# Mutational analysis of an antibody Fv against vitellogenin-1

A surface rich in charged side chains poses a difficult chemical problem: a binder must reach the nonpolar groups among them while replacing the hydrogen bonds that polar groups make with water. The site examined here, on vitellogenin-1 (vit-1) from Caenorhabditis elegans, mixed lysines, acidic residues and hydrophobic residues across strands and loops.

Target sequence: SVCKVQKNQIRTFDDVLYNTPLTTCYSLIAKDCSEEPTFAVLSKKTEKNSEEMIIKVIRGEQEIVAQLQNEEIRVKVDGKKILSEDYSAHQIERLGESDIVIELPEGEVRFDGYTIKTQLPSYSRKNQLCGLCGNNDDESTNEFYTSDNTETKDIEEFHRSYLLKNEECE

Starting Fv: VH: EVQLVQSGAEVKKPGSSVKVSCKASGGTFSNYAISWVRQAPGQGLEWMGVIIPIFGTPNYAQKFQGRVTITADESTSTAYMELSSLRSEDTAVYYCARGKYRGSYFDYWGQGTLVTVSS VL: NFMLTQPHSVSESPGKTVTISCTRSSGSIASYYVQWYQQRPGSAPTTVIYEDNQRPSGVPDRFSGSIDSSSNSASLTISGLKTEDEADYYCQSYDSSTHWVVFGGGTKLTVL

A model of the two together, with the target as the first chain:
């Protein structure tokens, strides 16, 4: 299953397409919401009117932040900028000047500054996924689950439940 | 403005536990790193551990592993630090502090909570 | 693990310049950002320098930070000293292999 975020749209793990204009505040894209979380993927816009994004991936003991700067992806692991020759030590692969893959415990995230592709294995039993990418339950219905696991048909309520609004963003 | 407001001072006996709260106002803290730092009388700052609330799994300094539990409640924007098996040398001011990521500087500090452990 | 060593105390007259050092015992000081905190008696610490040499909003430009790779140290420099600068100062760095935050031992600045 793949969730794709680009051009203010999301195609969920369950193949549901909807408009979601991300903001300069982080939103939760996908997370392992089991009793022992293994990863979280967050994203925000660099600026209000930009399609360019910043991605934050939390996995195990590491926090990875990546963004496109001067046509080259820049990666920080736990706040420290790392160079491409050190990517493999952090389970990150450079595919091109502006294209990387960040390994997850059971999948990967591909990012190029404008598109986020989160790929998880397809299987019949659930990991309890949550976030804007949906719960990966093989249902392509129009029903969404908010961050408190409440079912809604209101896409704005769904988006707001995963938005991490604070004084530093809008 | 962001403020971190901690629970009040406590007096505890050796062998007991203490739980200190840290409530953020003026915004969410879910994607920030919330650290706990203590300072014994006349001593320097000592880092105890950290949590990123949206992720939920804390990291602890080795010295405190097994005695400290750090948790967060996203719905109330409150982090907690619980220290068990208290000893007199645990007498200190306990601070919560917020950073943008685990290795970042702390852009906001709580006012501190004095915990006194006396026999 | 590593240690950050600071002088225990420094003193200087108002209007003068003081430099407080922070020496890292193992690993390179340049590999991780260094932060500096000011703590007045009875108060929580506040940040005066972050990411080696950046000042938060509201911190005067007479506070500056620097890194010297040859001595494996960071420095906080305060020019034009004022009596209000009298405080304890702590440096802080990070170790990505353990994910631990390490503080220096602290320096008491006296302005005479």
């Amino acid at each position: 299953s793949v969730c794709k975020v680009q051009k203010n749209q999301i195609r969920t793990f369950d193949d549901v397409l909807y408009n979601t204009p991300l903001t300069t505040c982080y939103s939760l894209i996908a997370k392992d919401c089991s009793e022992e979380p293994t990863f979280a993927v967050l994203s925000k816009k660099t600026e209000k009117n930009s399609e360019e994004m910043i991605i934050k991936v939390i996995r195990g003991e590491q926090e990875i932040v990546a963004q496109l700067q001067n046509e080259e992806i820049r990666v920080k692991v736990d706040g420290k900028k790392i160079l491409s020759e050190d990517y493999s030590a952090h389970q990150i692969e450079r595919l091109g000047e502006s294209d990387i893959v960040i390994e997850l415990p059971e999948g990967e995230v591909r990012f190029d500054g404008y598109t986020i592709k989160t790929q998880l294995p397809s299987y019949s039993r659930k990991n309890q996924l949550c976030g804007l990418c949906g719960n990966n339950d093989d249902e392509s219905t129009n029903e969404f689950y908010t961050s408190d696991n409440t079912e809604t048909k209101d896409i704005e309520e769904f988006h707001r439940s995963y938005l991490l609004k604070n004084e530093e963003c809008e | 403005e962001v403020q971190l407001v901690q629970s009040g001072a406590e007096v505890k006996k050796p062998g007991s536990s203490v739980k200190v709260s840290c409530k953020a106002s003026g915004g969410t803290f879910s994607n920030y790193a919330i650290s706990w730092v203590r300072q014994a009388p006349g001593q320097g700052l000592e880092w105890m551990g950290v949590i990123i609330p949206i992720f939920g799994t804390p990291n602890y300094a080795q010295k405190f592993q097994g005695r400290v539990t750090i948790t967060a409640d996203e719905s109330t924007s409150t982090a907690y630090m619980e220290l068990s098996s208290l000893r007199s040398e645990d007498t200190a001011v306990y601070y919560c502090a917020r950073g943008k990521y685990r290795g970042s500087y702390f852009d906001y500090w709580g006012q501190g909570t004095l915990v006194t452990v006396s026999s | 693990n590593f240690m950050l060593t600071q002088p225990h105390s420094v003193s200087e007259s108002p209007g003068k310049t003081v430099t407080i050092s922070c020496t890292r015992s193992s690993g390179s000081i340049a590999s991780y950002y260094v932060q500096w905190y000011q703590q007045r008696p009875g108060s929580a610490p506040t940040t005066v320098i972050y990411e080696d040499n950046q000042r938060p909003s509201g911190v005067p430009d007479r506070f500056s930070g620097s890194i010297d790779s040859s001595s494996n140290s960071a420095s906080l420099t305060i020019s034009g000293l004022k009596t209000e600068d009298e405080a304890d100062y702590y440096c802080q760095s990070y170790d990505s292999s353990t994910h631990w935050v390490v503080f220096g031992g602290g320096t008491k600045l006296t302005v005479l």

All structures were predicted, and effects on binding were computed from their interfaces rather than measured. The prefixes H: and L: mark the antibody's heavy and light chains, and target residues carry no prefix. Numbering is sequential along each chain.

(1) The first variant changed H:proline 58 to alanine in CDR-H2 and H:tyrosine 101 to phenylalanine in CDR-H3, and ranked as poorly as the starting design. The mutations removed a backbone constraint and a hydroxyl group. Neither Fv could be placed reliably on the target, so the starting design remained the current lead.

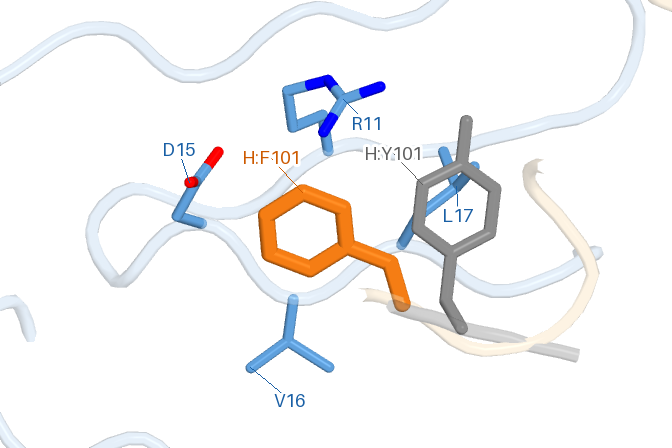
H:tyrosine 101 to phenylalanine is shown with the old binder laid onto the new pose, the old side chain gray, the new one orange, and target Arg11, Asp15, Val16 and Leu17 blue. These views use one predicted model apiece and draw its polar contacts as dashes; the description keeps to bonds found in a majority of the models.

(2) Combining H:valine 50 to glycine and H:proline 58 to alanine in CDR-H2 with L:tyrosine 32 to asparagine in CDR-L1 left the ranking equally poor. All three side chains became smaller, but no dependable binding mode emerged.

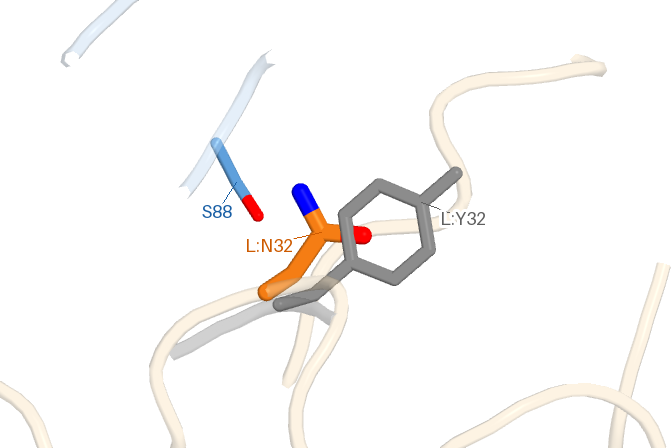
L:tyrosine 32 to asparagine is shown near target Ser88, with the old binder superimposed on the new pose.

(3) H:valine 50 to glycine and H:proline 58 to alanine, tested as a pair, brought no predicted gain. The position of the Fv remained uncertain, leaving no contacts to interpret.

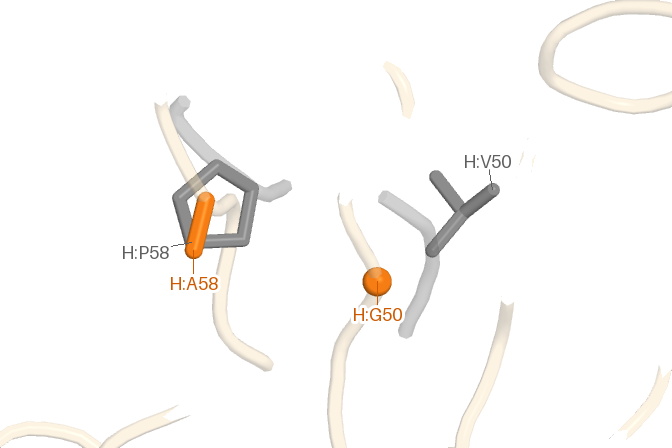
H:valine 50 to glycine and H:proline 58 to alanine are shown, with no target residue close enough to draw.

(4) Pairing H:proline 58 to alanine with L:serine 97 to arginine in CDR-L3 ranked no better than the start. The long, positively charged side chain did not yield a credible complex, and the starting design was retained.

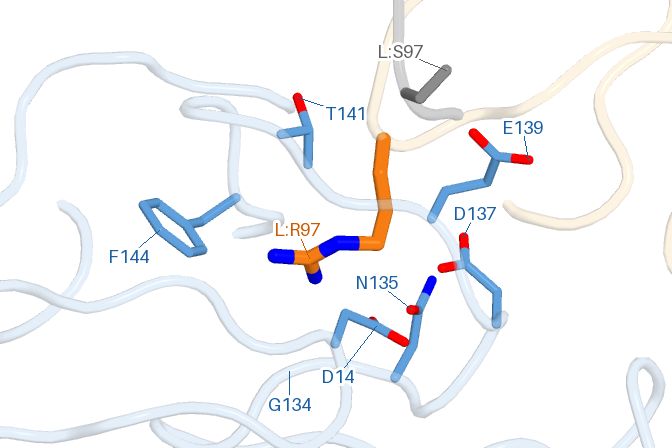
L:serine 97 to arginine is shown near target Asp14, Asn135, Asp137, Glu139 and Phe144, with the old binder overlaid on the new pose.

(5) H:asparagine 31 to aspartate in CDR-H1, H:tyrosine 105 to alanine in CDR-H3 and L:tyrosine 32 to histidine together produced a large predicted gain. The Fv now adopted a defined pose. H:Asp31 formed a salt bridge with Lys56 and rested against Leu164, while L:His32 hydrogen-bonded to the backbone of Asp78. H:Ala105 made no persistent target contact. The new charge pair plausibly anchored the complex, and removing a bulky ring may have let CDR-H3 settle, but the contributions could not be separated. This variant became the current lead.

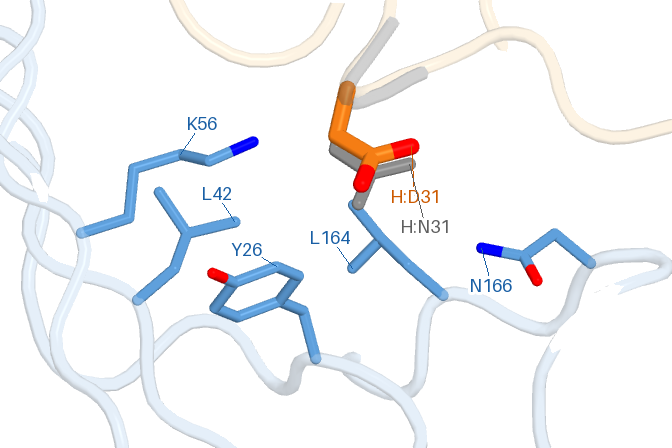
H:asparagine 31 to aspartate is shown with target Tyr26, Leu42, Lys56, Leu164 and Asn166.

(6) Predicted binding was reduced by H:threonine 28 to glutamate in CDR-H1 combined with L:tyrosine 94 to histidine in CDR-L3. H:Thr28 had hydrogen-bonded to the Lys165 backbone and lain against Asn166, whereas H:Glu28 both bonded to and packed against Asn166. L:His94 lost the tyrosine's contact with Asp78. Elsewhere, a salt bridge from H:Lys100 to Glu168 disappeared and one from H:Arg102 to Glu63 formed. Either the lost aromatic packing or a carboxylate near the acidic Glu167 and Glu168 could have been responsible. Neither mutation was kept.

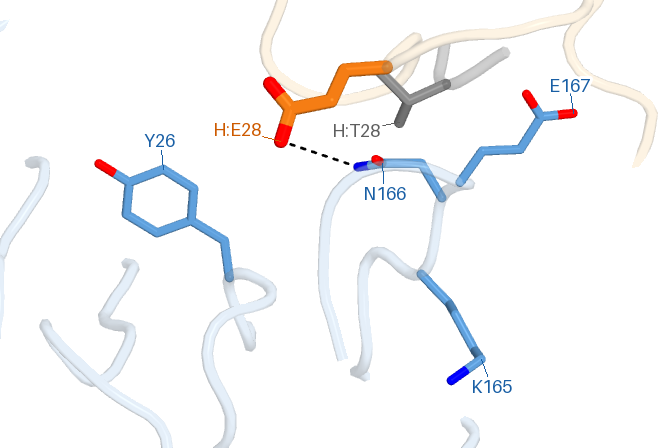
H:threonine 28 to glutamate is shown with target Tyr26, Lys165, Asn166 and Glu167.

(7) A variant carrying H:valine 50 to glycine and H:proline 58 to alanine, plus H:glycine 99 to serine and H:tyrosine 108 to isoleucine in CDR-H3, ranked better. None of these positions consistently touched the target before or after, which suggested an indirect effect on loop shape. The H:Asp31 backbone gained a hydrogen bond to Lys56, H:Ile54 reached Leu42, and H:Tyr101 exchanged packing against Asp78 for Glu63. The H:Lys100 salt bridge and a hydrogen bond from H:Thr57 to the Pro37 backbone were lost. All four mutations entered the current lead, although none could be credited individually.

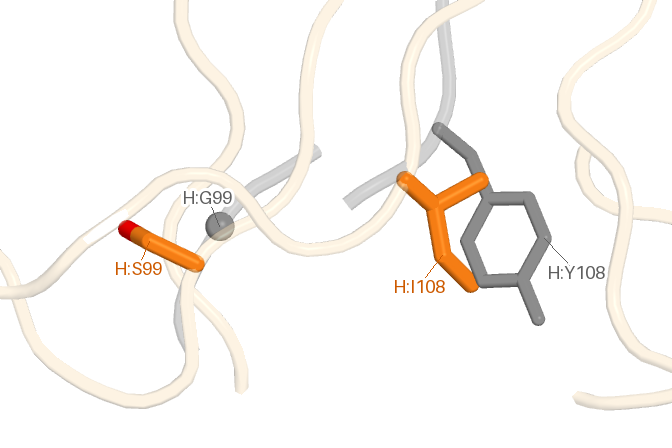
H:tyrosine 108 to isoleucine and H:glycine 99 to serine are shown, with no target residue within drawing range.

(8) With L:histidine 32 to asparagine and, in CDR-L3, L:threonine 98 to asparagine, predicted binding was essentially unchanged. L:His32 had bonded to the Asp78 backbone and packed against Lys80, whereas L:Asn32 only grazed Lys80. Both L:Thr98 and L:Asn98 made marginal contact with Glu61. The H:Phe55 backbone lost its hydrogen bond to Lys31, but new bonds from the backbones of H:Glu1 and H:Val2 to Glu167 may have compensated. The current lead stood.

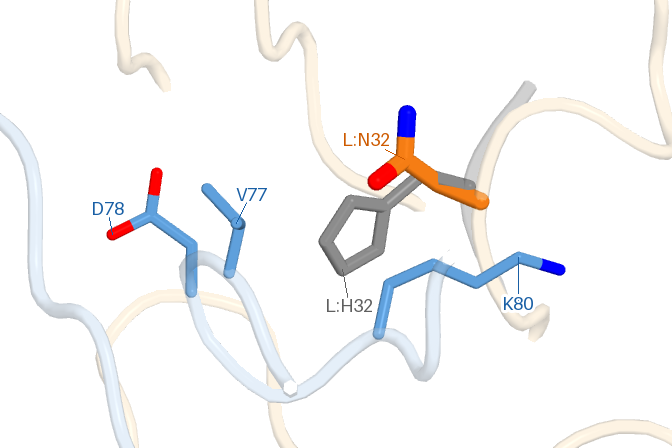
L:histidine 32 to asparagine is shown with target Val77, Asp78 and Lys80.

(9) H:serine 99 to threonine together with L:histidine 32 to asparagine ranked about level with the current lead and was not adopted. H:Thr99, like the serine, had no lasting target contact. The histidine's interactions were again lost, as was the packing of H:Tyr101 against Glu63. The histidine therefore appeared replaceable by a small polar residue in this background.

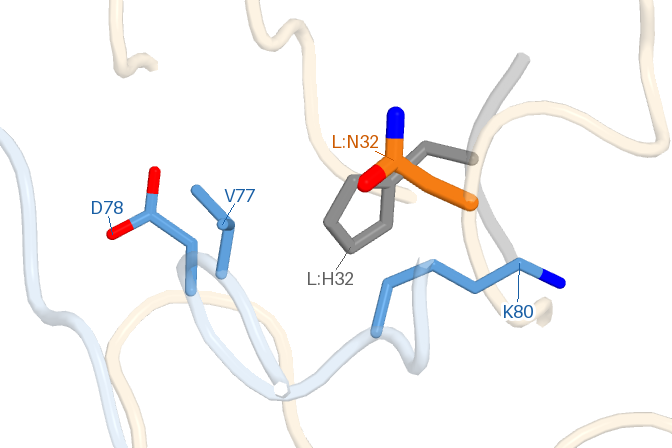
Target Val77, Asp78 and Lys80 are drawn beside L:histidine 32 to asparagine.

(10) H:serine 99 to alanine, L:threonine 98 to asparagine and L:valine 102 to isoleucine in CDR-L3 gave neither a clear predicted gain nor a loss. Of these positions, only L:98 reached the target, brushing Glu61 as before. New hydrogen bonds from H:Thr28 to Asn166 and from L:Tyr33 to the Lys81 backbone may have balanced the lost packing of H:Ile52 against Glu63 and H:Ile54 against Leu164. The variant was set aside.

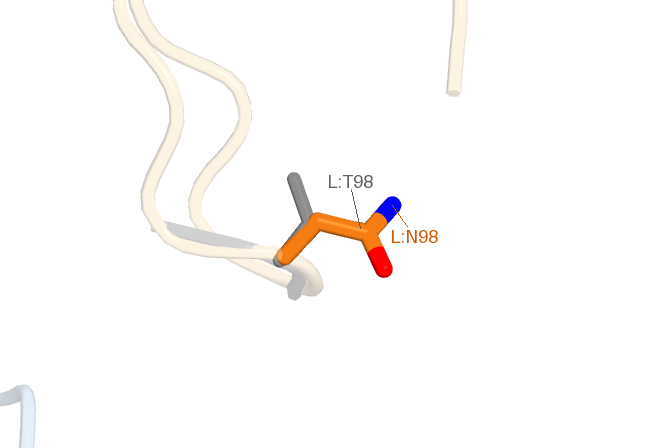
L:threonine 98 to asparagine is shown, with no target residue near enough to include.

(11) H:threonine 28 to proline with L:threonine 98 to asparagine was expected to enhance affinity. H:Pro28 gave up the threonine's hydrogen bond to the Lys165 backbone and lay against Asn166 and Glu168. The neighbouring H:Gly27 gained a backbone hydrogen bond to Glu167, while H:Ile54 left Leu164. Proline restricts backbone rotation and may have held CDR-H1 in a shape suited to this target loop. It was the likelier contributor, since L:Asn98 still only skimmed Glu61, but it was not tested alone. Both mutations joined the current lead.

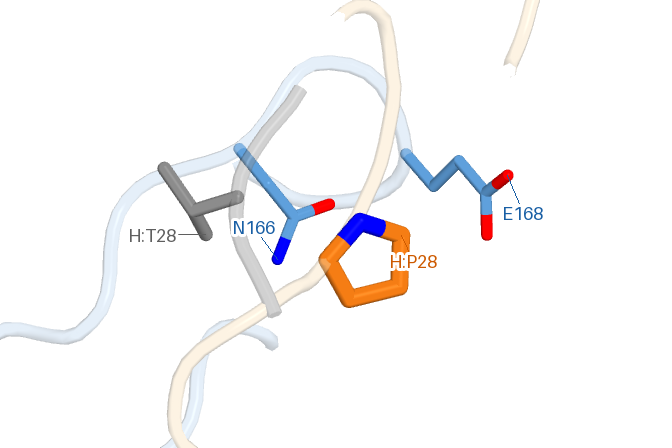
H:threonine 28 to proline is shown near target Asn166 and Glu168, with the old binder laid onto the new pose.

(12) The single mutation H:tyrosine 101 to arginine caused a large predicted loss. The tyrosine had packed against Glu63, Val65, Lys76 and Gly79. Arginine retained only the packing with Glu63 and Gly79, and brought its positive charge close to Lys76. Repulsion and the loss of a flat packing surface probably both contributed. More distant contacts also disappeared, including H:Gly27 with Glu167 and H:Asp31 with Tyr26. Tyrosine was retained.

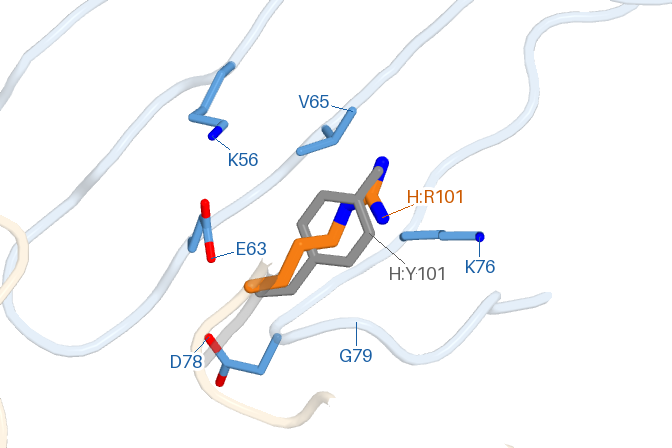
H:tyrosine 101 to arginine is shown with target Lys56, Glu63, Val65, Lys76, Asp78 and Gly79.

(13) Reverting H:proline 28 to threonine and L:asparagine 98 to threonine, while changing H:glycine 50 to alanine, ranked slightly worse. H:Thr28 touched Asn166 but not Glu168, H:Ala50 made no stable target contact, and L:Thr98 stayed at the fringe of Glu61. Hydrogen bonds from H:Gly27 to Glu167 and from L:His99 to the Glu61 backbone were lost, although L:Tyr94 gained one to Asp78. The result was consistent with a modest benefit from proline, and the current lead was kept.

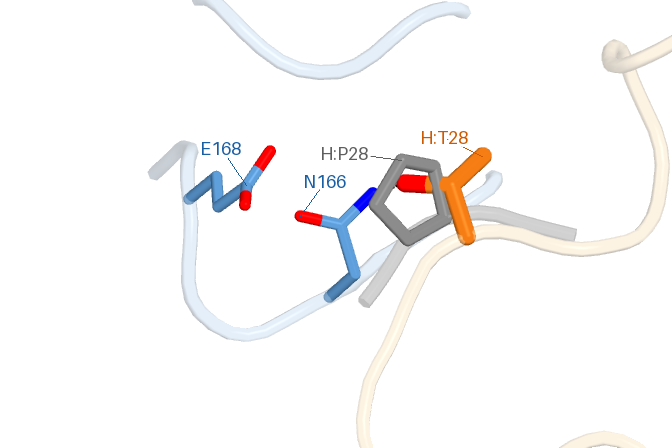
H:proline 28 to threonine is shown with target Asn166 and Glu168.

(14) When H:proline 28 to tyrosine was combined with L:histidine 32 to leucine and L:tyrosine 33 to aspartate in CDR-L1, predicted binding was reduced. H:Tyr28 packed along Asn166 to Glu168 and hydrogen-bonded to Asn166 and the backbone from Glu167 to Cys169, but H:Gly27 lost its bond. L:Leu32 could not replace the histidine's bond to Asp78 and scarcely reached Lys80. L:Asp33 traded aromatic packing against Gly79 and Lys80 for a salt bridge with Lys80. The added polar contacts may not have repaid these losses, although no single mutation could be blamed. The variant was not carried forward.

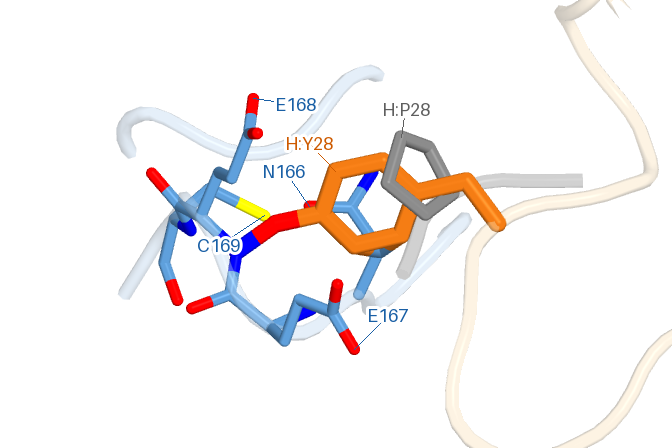
H:proline 28 to tyrosine is shown with target Asn166, Glu167, Glu168 and Cys169.

Variant 11 was the best design overall, ranking far better than the start and giving a confidently predicted interface. It carried H:Pro28, H:Asp31, H:Gly50, H:Ala58, H:Ser99, H:Ala105, H:Ile108, L:His32 and L:Asn98.

Final Fv: VH: EVQLVQSGAEVKKPGSSVKVSCKASGGPFSDYAISWVRQAPGQGLEWMGGIIPIFGTANYAQKFQGRVTITADESTSTAYMELSSLRSEDTAVYYCARSKYRGSAFDIWGQGTLVTVSS VL: NFMLTQPHSVSESPGKTVTISCTRSSGSIASHYVQWYQQRPGSAPTTVIYEDNQRPSGVPDRFSGSIDSSSNSASLTISGLKTEDEADYYCQSYDSSNHWVVFGGGTKLTVL

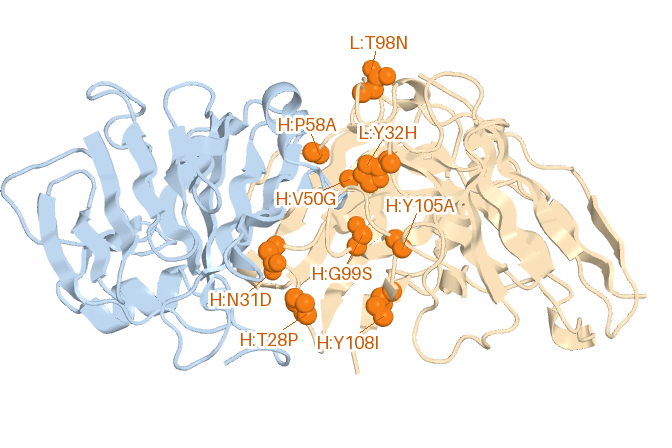
The whole final complex is shown with the target pale blue, the binder pale orange and the side chains that differ from the start as orange spheres.

The predictions favored an uncharged aromatic residue at H:101, lying against Val65 and Lys76, and this was the only position isolated by a single mutation. Evidence from combined mutations favored an acidic residue at H:31 opposite Lys56, proline at H:28 beside Asn166 and Glu168, and tyrosines at L:33 and L:94 against the loop from Asp78 to Lys80. L:32 accepted histidine or asparagine, and H:99, away from the target, accepted serine, threonine or alanine.

Several unmutated residues also carried the modelled interface. H:Ile52, H:Ile54 and H:Phe55 supplied hydrophobic side chains to Leu28, Phe39, Leu42 and Ile58, while H:Arg102, H:Gly103 and L:His99 hydrogen-bonded to the backbone of target loops. The predictions argued most strongly against arginine at H:101, near Lys76, and more tentatively against glutamate or tyrosine at H:28 and against trading light-chain aromatic packing for smaller polar groups, even when a salt bridge resulted.